Side-chain swaps in a minibinder for an Aureitalea marina RNA-binding protein

The target is an RNA-binding protein from Aureitalea marina, or possibly one domain of it.

Target sequence: MAKRKRSEQSMGDALNEILGKGPLSRGLDKVRVAEAWNAVMGPAIEKYTDRIYLENQTLYVSLSSSVLREELSYGREKIVRLLNEQLEKELVKELVLR

Starting binder: MSEVERFAEAFQRAAEGSPARFAEVAARAARRLNPEEWQAAFELLQDQDLSDENLRIFLRGWREKFLQ

The predicted pose of the binder on its target:
Amino acid sequence: MAKRKRSEQSMGDALNEILGKGPLSRGLDKVRVAEAWNAVMGPAIEKYTDRIYLENQTLYVSLSSSVLREELSYGREKIVRLLNEQLEKELVKELVLR
Amino acid sequence: MSEVERFAEAFQRAAEGSPARFAEVAARAARRLNPEEWQAAFELLQDQDLSDENLRIFLRGWREKFLQ
Repeated sequence: MAKRKRSEQSMGDALNEILGKGPLSRGLDKVRVAEAWNAVMGPAIEKYTDRIYLENQTLYVSLSSSVLREELSYGREKIVRLLNEQLEKELVKELVLR
Repeated sequence: MSEVERFAEAFQRAAEGSPARFAEVAARAARRLNPEEWQAAFELLQDQDLSDENLRIFLRGWREKFLQ
């Protein structure tokens, strides 16, 4: 309130950061993570991806191929690093392949 | 035809034969394709119904190149 009008609408900016960017930022992060998975892993692996969602920095990925799940399990740590590099921020700490 | 396209076609043809033939193509691809080219070949094969054995052969080569 006290920060409005003086320059760049300080109260409006703060409110946007608390309300508009917080919940929307978390929603955008969930979308961005799914896009990062597809960009890093490619469309062929996307074809086997049934469900993907981010919960508390754990990325859960359901794969329709047990062969693919097994082969990716050997590279779980590397996949997390590649995803966070693509995202340019550390959104994922753990990958769970189901 | 590009090298990626030649390998994708070789994989497709080998998938109609034995897993040993498929593995021979994978061994050649491992010597010739960089990680990005292997990924591109995977994309060209995405409509192919690979057996589990052939898919494992392909993915192992892909993982060793891409995920190290």

Every structure and outcome here comes from computational prediction, and none has been measured.

Do the swaps E43I and Q46F make the binder less effective at binding the target?

Result: Yes, less effective, by prediction. The binder's I43, in helix 3, rests against the target's P43 as glutamate did. In the following loop, F46 keeps glutamine's backbone hydrogen bond to the target's K47 and adds packing against A44 and K47. These contacts don't explain the decline, and the starting binder remains the working design.

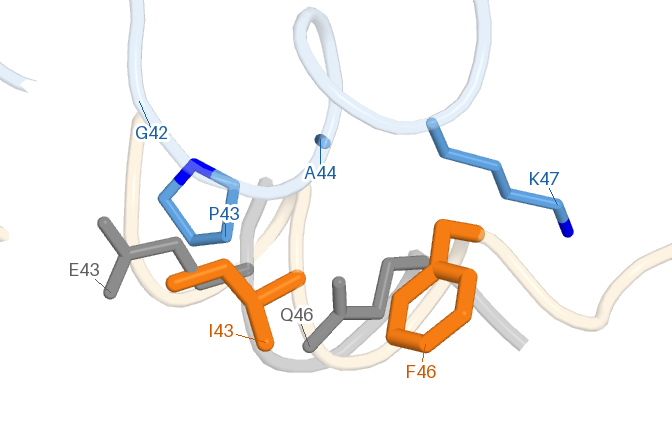
Q46F and E43I beside target P43, A44 and K47, with old side chains in gray, new ones in orange and target residues in blue. Only one of the repeated predictions is pictured each time, with dashes for its possible hydrogen bonds; a bond that most other predictions lack is treated as absent in the text.

How does predicted binding shift, if at all, with D52N and L67Q?

Result: It shifts sharply downward, and the binder can no longer be placed reliably. Both positions are in helix 4, where D52 lay against the target's V67 and L67 against the target's K78 and I79. Polar glutamine probably suits that greasy surface poorly, though the charge lost at 52 could also matter.

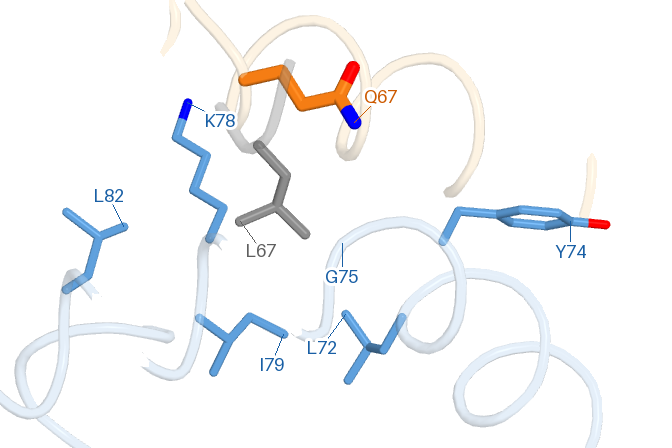
L67Q with target G75, K78 and I79.

Suppose someone swapped in D47S and L55I. Would that be an upgrade for binding?

Result: No, a large predicted downgrade, with no dependable bound structure. The binder's loop residue D47 only grazed the target's K47, while L55 in helix 4 sat against the target's V67. Isoleucine is as oily as leucine, but it branches closer to the backbone, which may spoil the fit.

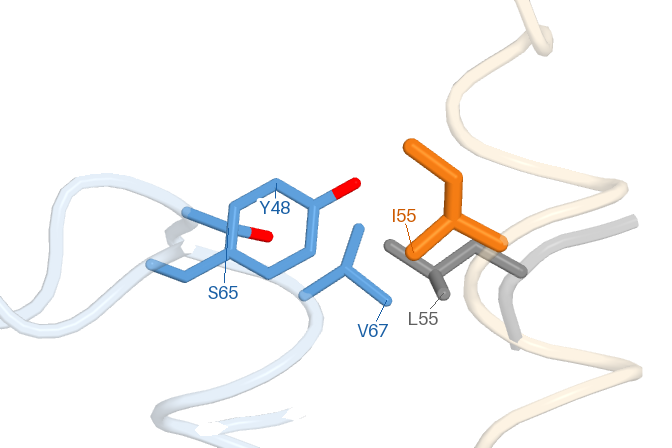
L55I with target Y48, S65 and V67.

Is the pairing of E43A and L55I expected to enhance affinity, reduce it or leave it alone?

Result: Strongly affinity-reducing in the model, which again finds no convincing placement. Alanine leaves the binder less side chain to lay against the target's P43. L55I has now accompanied two large drops with different partners, making it a suspect, although it hasn't been tested alone.

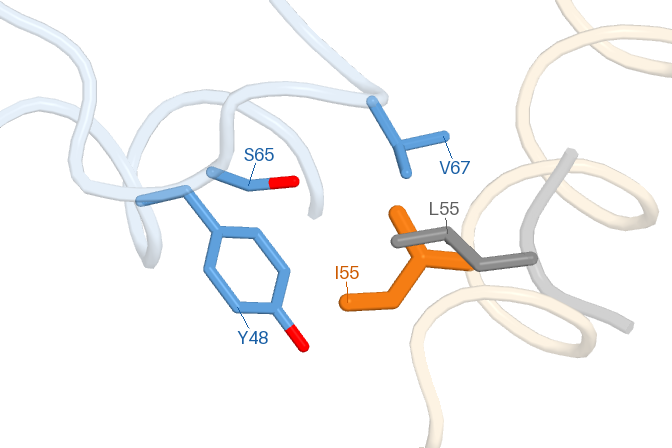
L55I near target V67, S65 and Y48.

What effect do L59K and F66Y have on binding?

Result: A very unfavourable one, as predicted, leaving the binding arrangement uncertain. The binder's L59, in the middle of helix 4, nestled among the target's V67, L68 and E71. Lysine could in principle pair with that glutamate, but it brings a charge to two hydrophobic neighbours, a likely cost. F66Y adds a hydroxyl to a binder ring that just brushed the target's V40 and L82.

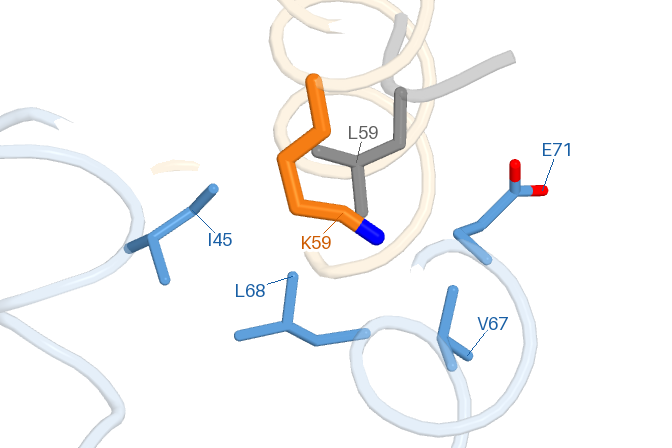
L59K with target V67, L68 and E71.

Does the Q46V and D49P variant represent an improvement in binding?

Result: Yes, a predicted improvement, and it becomes the working design. The binder's V46 gives up the backbone hydrogen bond to the target's K47 and packs against A44 and K47 instead. The binder's D47 gains a salt bridge to that lysine, while its W62 loses touch with the target's M41.

P49 makes no lasting contact, but proline may stiffen the binder's loop. Phenylalanine at 46 reached the same target residues in a weaker variant, so a compact side chain may fit better, though the partner swaps differ too.

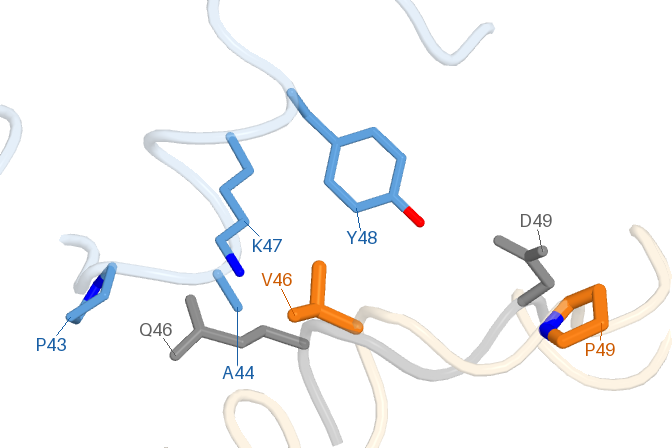
Q46V and D49P with target A44, K47 and Y48.

Do L55I and L59V make the binder less effective?

Result: Yes, far less effective in the prediction, with no trustworthy docked position. Both helix 4 leucines touched the target's V67, and L59 also reached L68 and E71. The replacements stay hydrophobic, but both branch next to the backbone, which helices tend to dislike, and valine is shorter. Shape seems to matter here as well as greasiness.

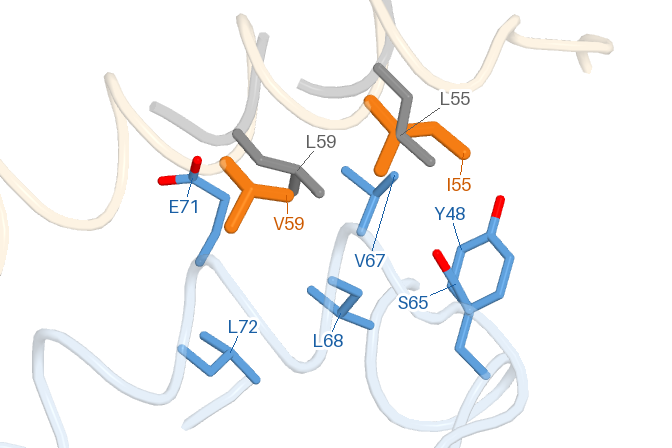
L59V and L55I with target V67, L68 and E71.

Which way does binding move, if at all, with Q39Y and L67T?

Result: Steeply downward, according to the model, which cannot settle on a complex. The binder's Q39, in helix 3, hydrogen-bonded to the backbone of the target's M41, and the binder's L67 covered the target's G75, K78 and I79. Tyrosine may be too bulky for the first job, or threonine too small and polar for the second.

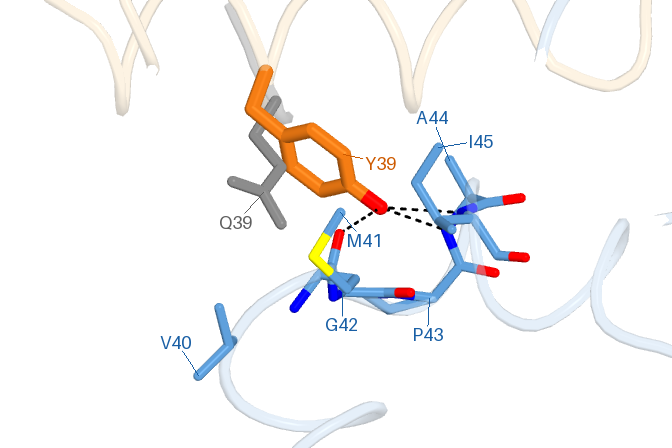
Q39Y with target V40, M41 and G42.

Would swapping in P35G and E43N be an upgrade?

Result: Yes, a large predicted upgrade, and both swaps join the working design. The binder's N43 still leans on the target's P43 and adds a hydrogen bond to the backbone of A44. These target residues begin a helix, where exposed backbone groups welcome a short polar partner. Position 35, in the binder's helix 3, has no steady contact before or after, so any contribution from glycine is probably indirect.

Other contacts rearrange. The binder's V46 trades packing on the target's K47 for a backbone hydrogen bond to it, and W62 regains the target's M41. The binder's D47 loses its salt bridge, and its F42 leaves the target's Y48.

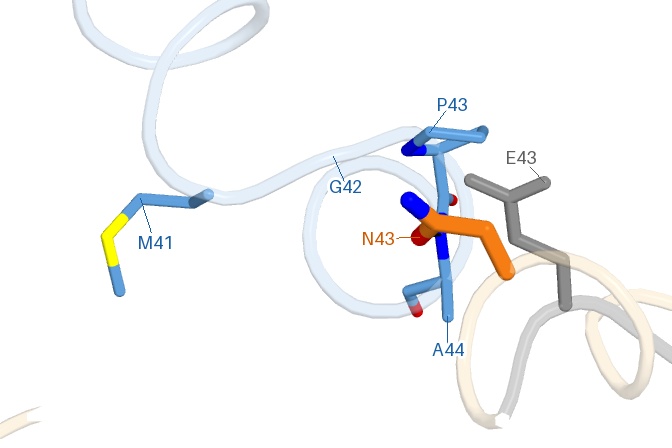
E43N with target G42, P43 and A44.

Should F42L with N43D be classed as affinity-enhancing, affinity-reducing or neutral?

Result: Affinity-reducing, as computed. The binder's L42, in helix 3, touches the target's A44 and I45 just as phenylalanine did. D43 keeps the backbone hydrogen bond and the contact with the target's P43, and also reaches G42. The contacts offer no clear cause, but the smaller side chain at 42 or the new charge at 43 could be responsible.

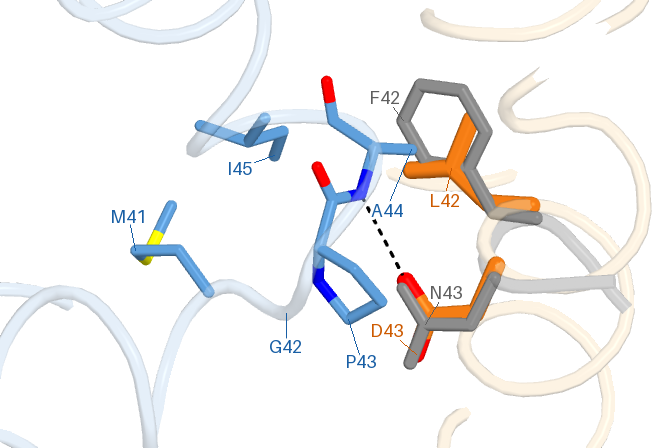
N43D and F42L with target P43, A44 and I45.

How would you characterise the effect of F42L with N43E?

Result: Unfavourable, with predicted binding suffering. The binder's E43 also bonds to the target's A44 backbone, so that bond alone doesn't secure the better outcome. The binder's D47 recovers its salt bridge to the target's K47, while F66 slips off the target's L82. This variant and the previous one both combine F42L with an acid at 43, so the two possible causes stay tangled.

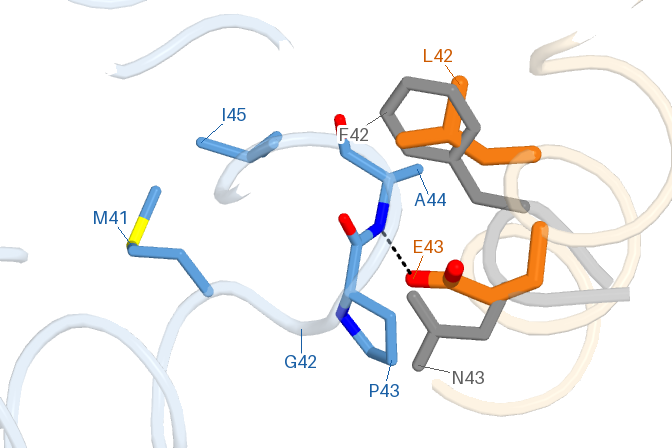
N43E and F42L with target P43, A44 and I45.

Are D52H and F66L an improvement?

Result: No, a large predicted regression. The binder's H52 keeps aspartate's contact with the target's V67. Near the end of helix 4, F66 had been resting on the target's L82, whereas leucine only skims K78 and L82. The ring's reach may be needed, though the charge at 52 has gone too. The binder's D47 again pairs with the target's K47, without rescuing the variant.

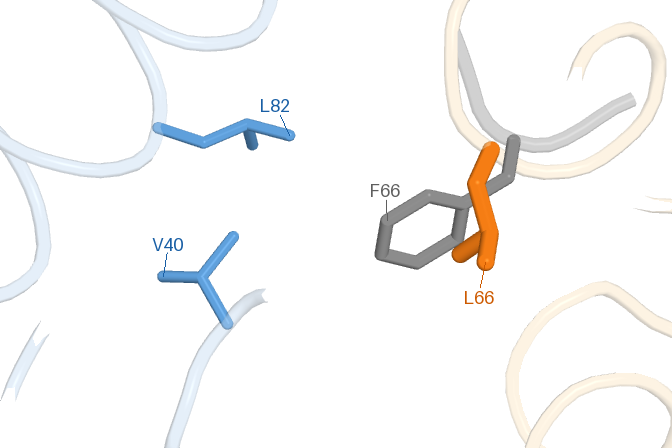
F66L with target V40 and L82.

Do Q48V and R63Y leave the binder less effective?

Result: Yes, much less effective by prediction. The binder's R63, in helix 4, both formed a salt bridge with the target's E71 and lay against Y74. Tyrosine keeps only the packing. In the binder's loop, Q48V removes just a glancing touch on the target's K47, so the lost charge pair is the likelier cause.

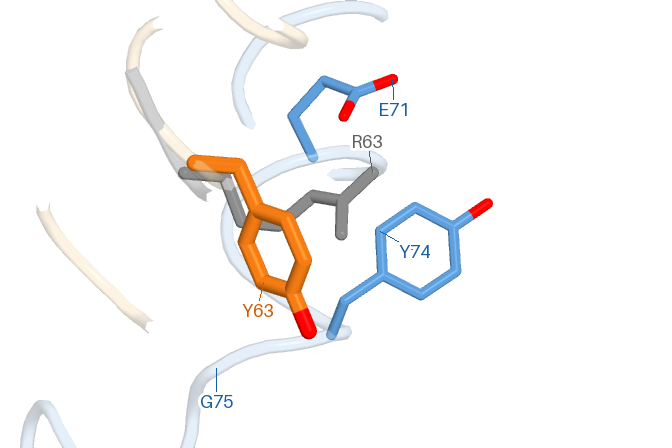
R63Y with target E71, Y74 and G75.

Does binding shift with R56E and R60M?

Result: It is predicted to shift downward. These helix 4 arginines formed salt bridges with the target, R56 to E70 and R60 to E71. The binder's E56 still touches the target's V67 but puts a negative charge near E71, and M60 hardly reaches that glutamate. This acidic stretch of target helix appears to prefer positive partners.

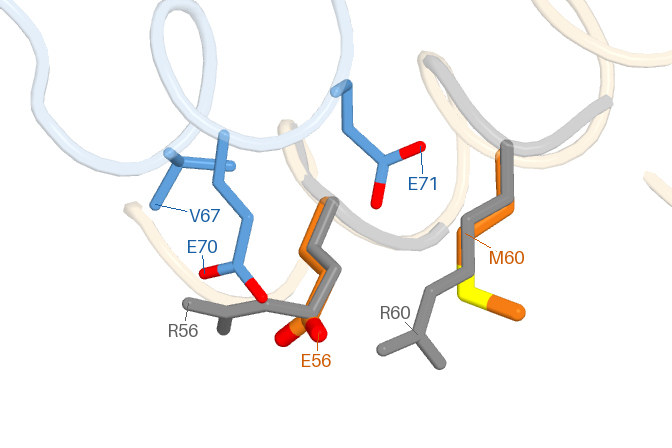
R56E and R60M with target V67, E70 and E71.

Suppose the swaps were P19R and Q39H. Would that be an upgrade?

Result: Yes, a predicted upgrade, and the working design takes on both. The binder's Q39 had been hydrogen-bonding to the backbone of the target's V40 and M41. Histidine keeps the V40 bond and packs against M41, while the binder's N43 gains contact with the target's G42. A small ring that both bonds and packs plausibly suits this helix end. Position 19, in the binder's helix 2, has no steady target contact either way, but an indirect benefit can't be excluded.

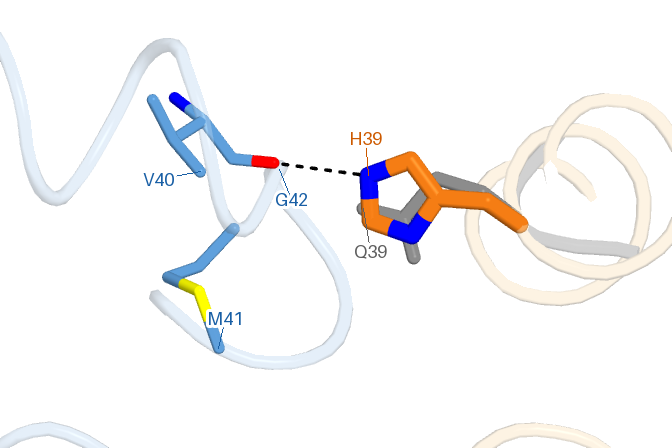
Q39H with target V40, M41 and G42.

Do R56H and L67S enhance affinity, reduce it or make no difference?

Result: They greatly reduce predicted affinity. The binder's H56 stays on the target's V67 but exchanges the E70 salt bridge for a hydrogen bond to E71. Little S67 loses all of leucine's hold on the target's G75, K78 and I79. The binder's W62 also comes away from the target's M41 and L72, and H39 loses its hydrogen bond, suggesting a wider loosening.

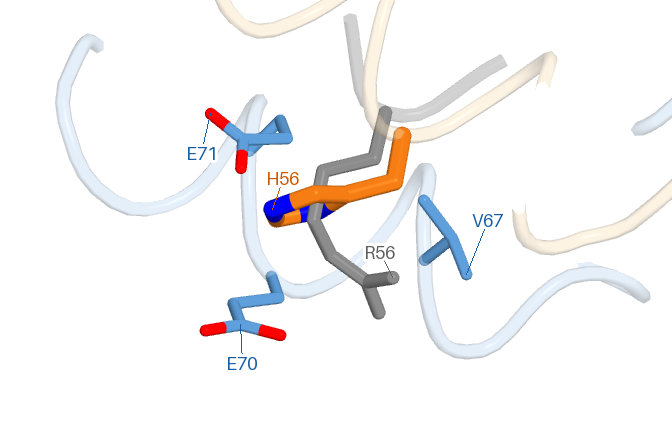
R56H with target V67, E70 and E71.

What is the effect of R56M and R63H on binding?

Result: Unfavourable in the model. The binder's M56 has no salt bridge and scarcely meets the target's V67. H63 packs against the target's E71 and Y74 and hydrogen-bonds to E71, but a mostly neutral histidine is probably an incomplete substitute for arginine's charge. The binder's L67 also loses contact with the target's K78.

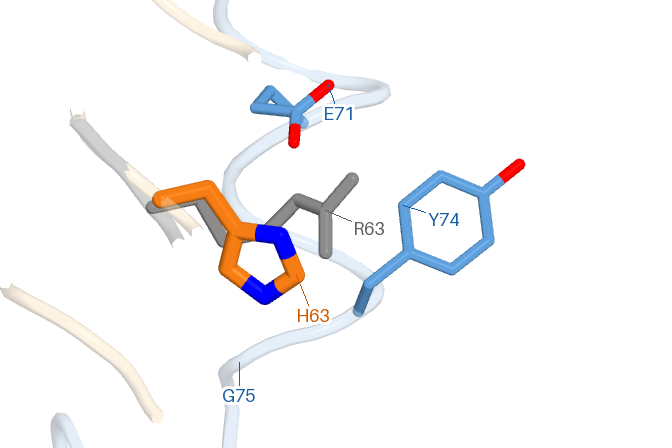
R63H with target E71, Y74 and G75.

Does the H39S and R63L variant improve binding?

Result: No, it is a major predicted regression. The binder's S39, apparently too short, holds neither the target's V40 nor M41. L63 packs against the target's E71 and L72, giving up both Y74 and the salt bridge. Each end of the interface loses a polar link, and either loss could account for the drop.

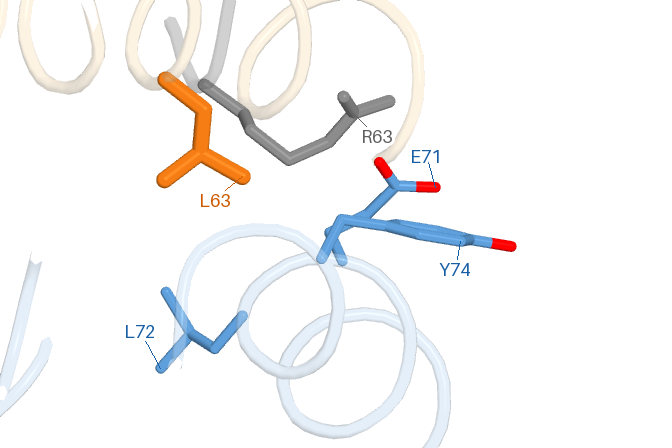
R63L with target E71, L72 and Y74.

Do F42M and R63Y make the binder less effective?

Result: Yes, far less effective, as modelled. The binder's M42 keeps the target's I45 but loses A44. Y63 lies against the target's Y74 and G75 with no salt bridge, and the binder's L59 loses the target's V67. Every replacement of R63 has come with weaker predicted binding, which points to the arginine, although each had a partner swap.

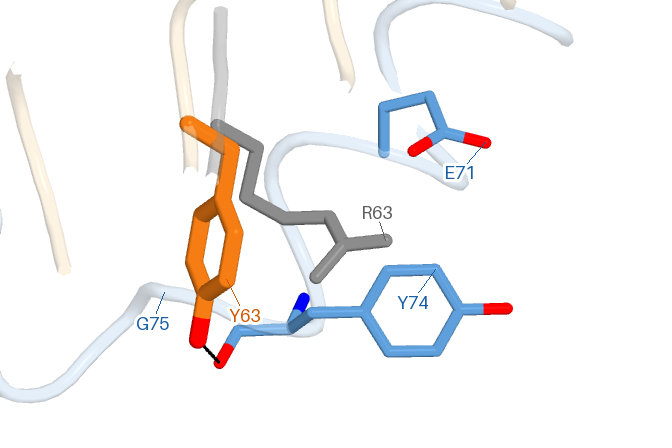
R63Y near target Y74, G75 and E71.

The best design overall carries P19R, P35G, Q39H, E43N, Q46V and D49P. It is predicted to bind far better than the starting binder, and its modelled interface is confident.

Final binder: MSEVERFAEAFQRAAEGSRARFAEVAARAARRLNGEEWHAAFNLLVDQPLSDENLRIFLRGWREKFLQ

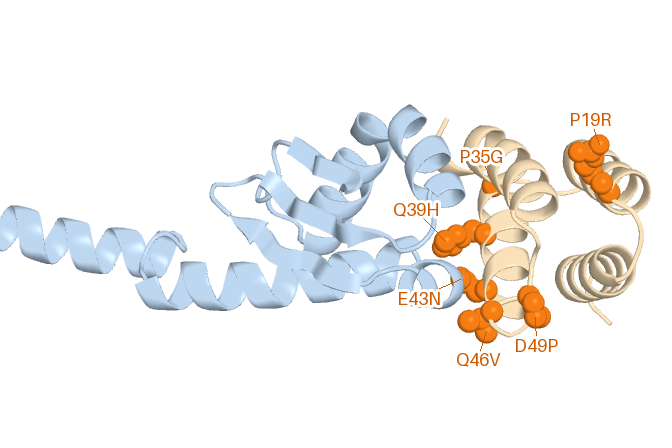
The whole final complex, with the target in pale blue, the binder in pale orange and side chains that differ from the start as orange spheres.

What does this target want from a binder? Since the swaps came in pairs, preferences at single positions are inferences. Along the target's V40 to K47, the predictions favour side chains that combine packing with backbone hydrogen bonds: histidine at binder position 39 and neutral asparagine at 43. They also favour phenylalanine at 42, over the target's A44 and I45, and compact valine at 46. The binder's R19, G35 and P49 arrived with the gains but make no steady contact.

On the binder's helix 4, the predictions favour keeping the original residues. D52, L55 and L59 gather around the target's V67. W62, never swapped, spans the target's M41, I45 and L72, while the binder's F66 meets L82 and its L67 covers G75, K78 and I79. The binder's R56 and R63 pair with the target's E70 and E71, and R60 may help.

The changes to avoid, by these predictions, are isoleucine or valine in place of the leucines at binder positions 55 and 59, lysine at 59, polar residues at 67, loss of the rings at 42 and 66, and neutral or acidic replacements for the arginines facing the target's glutamates.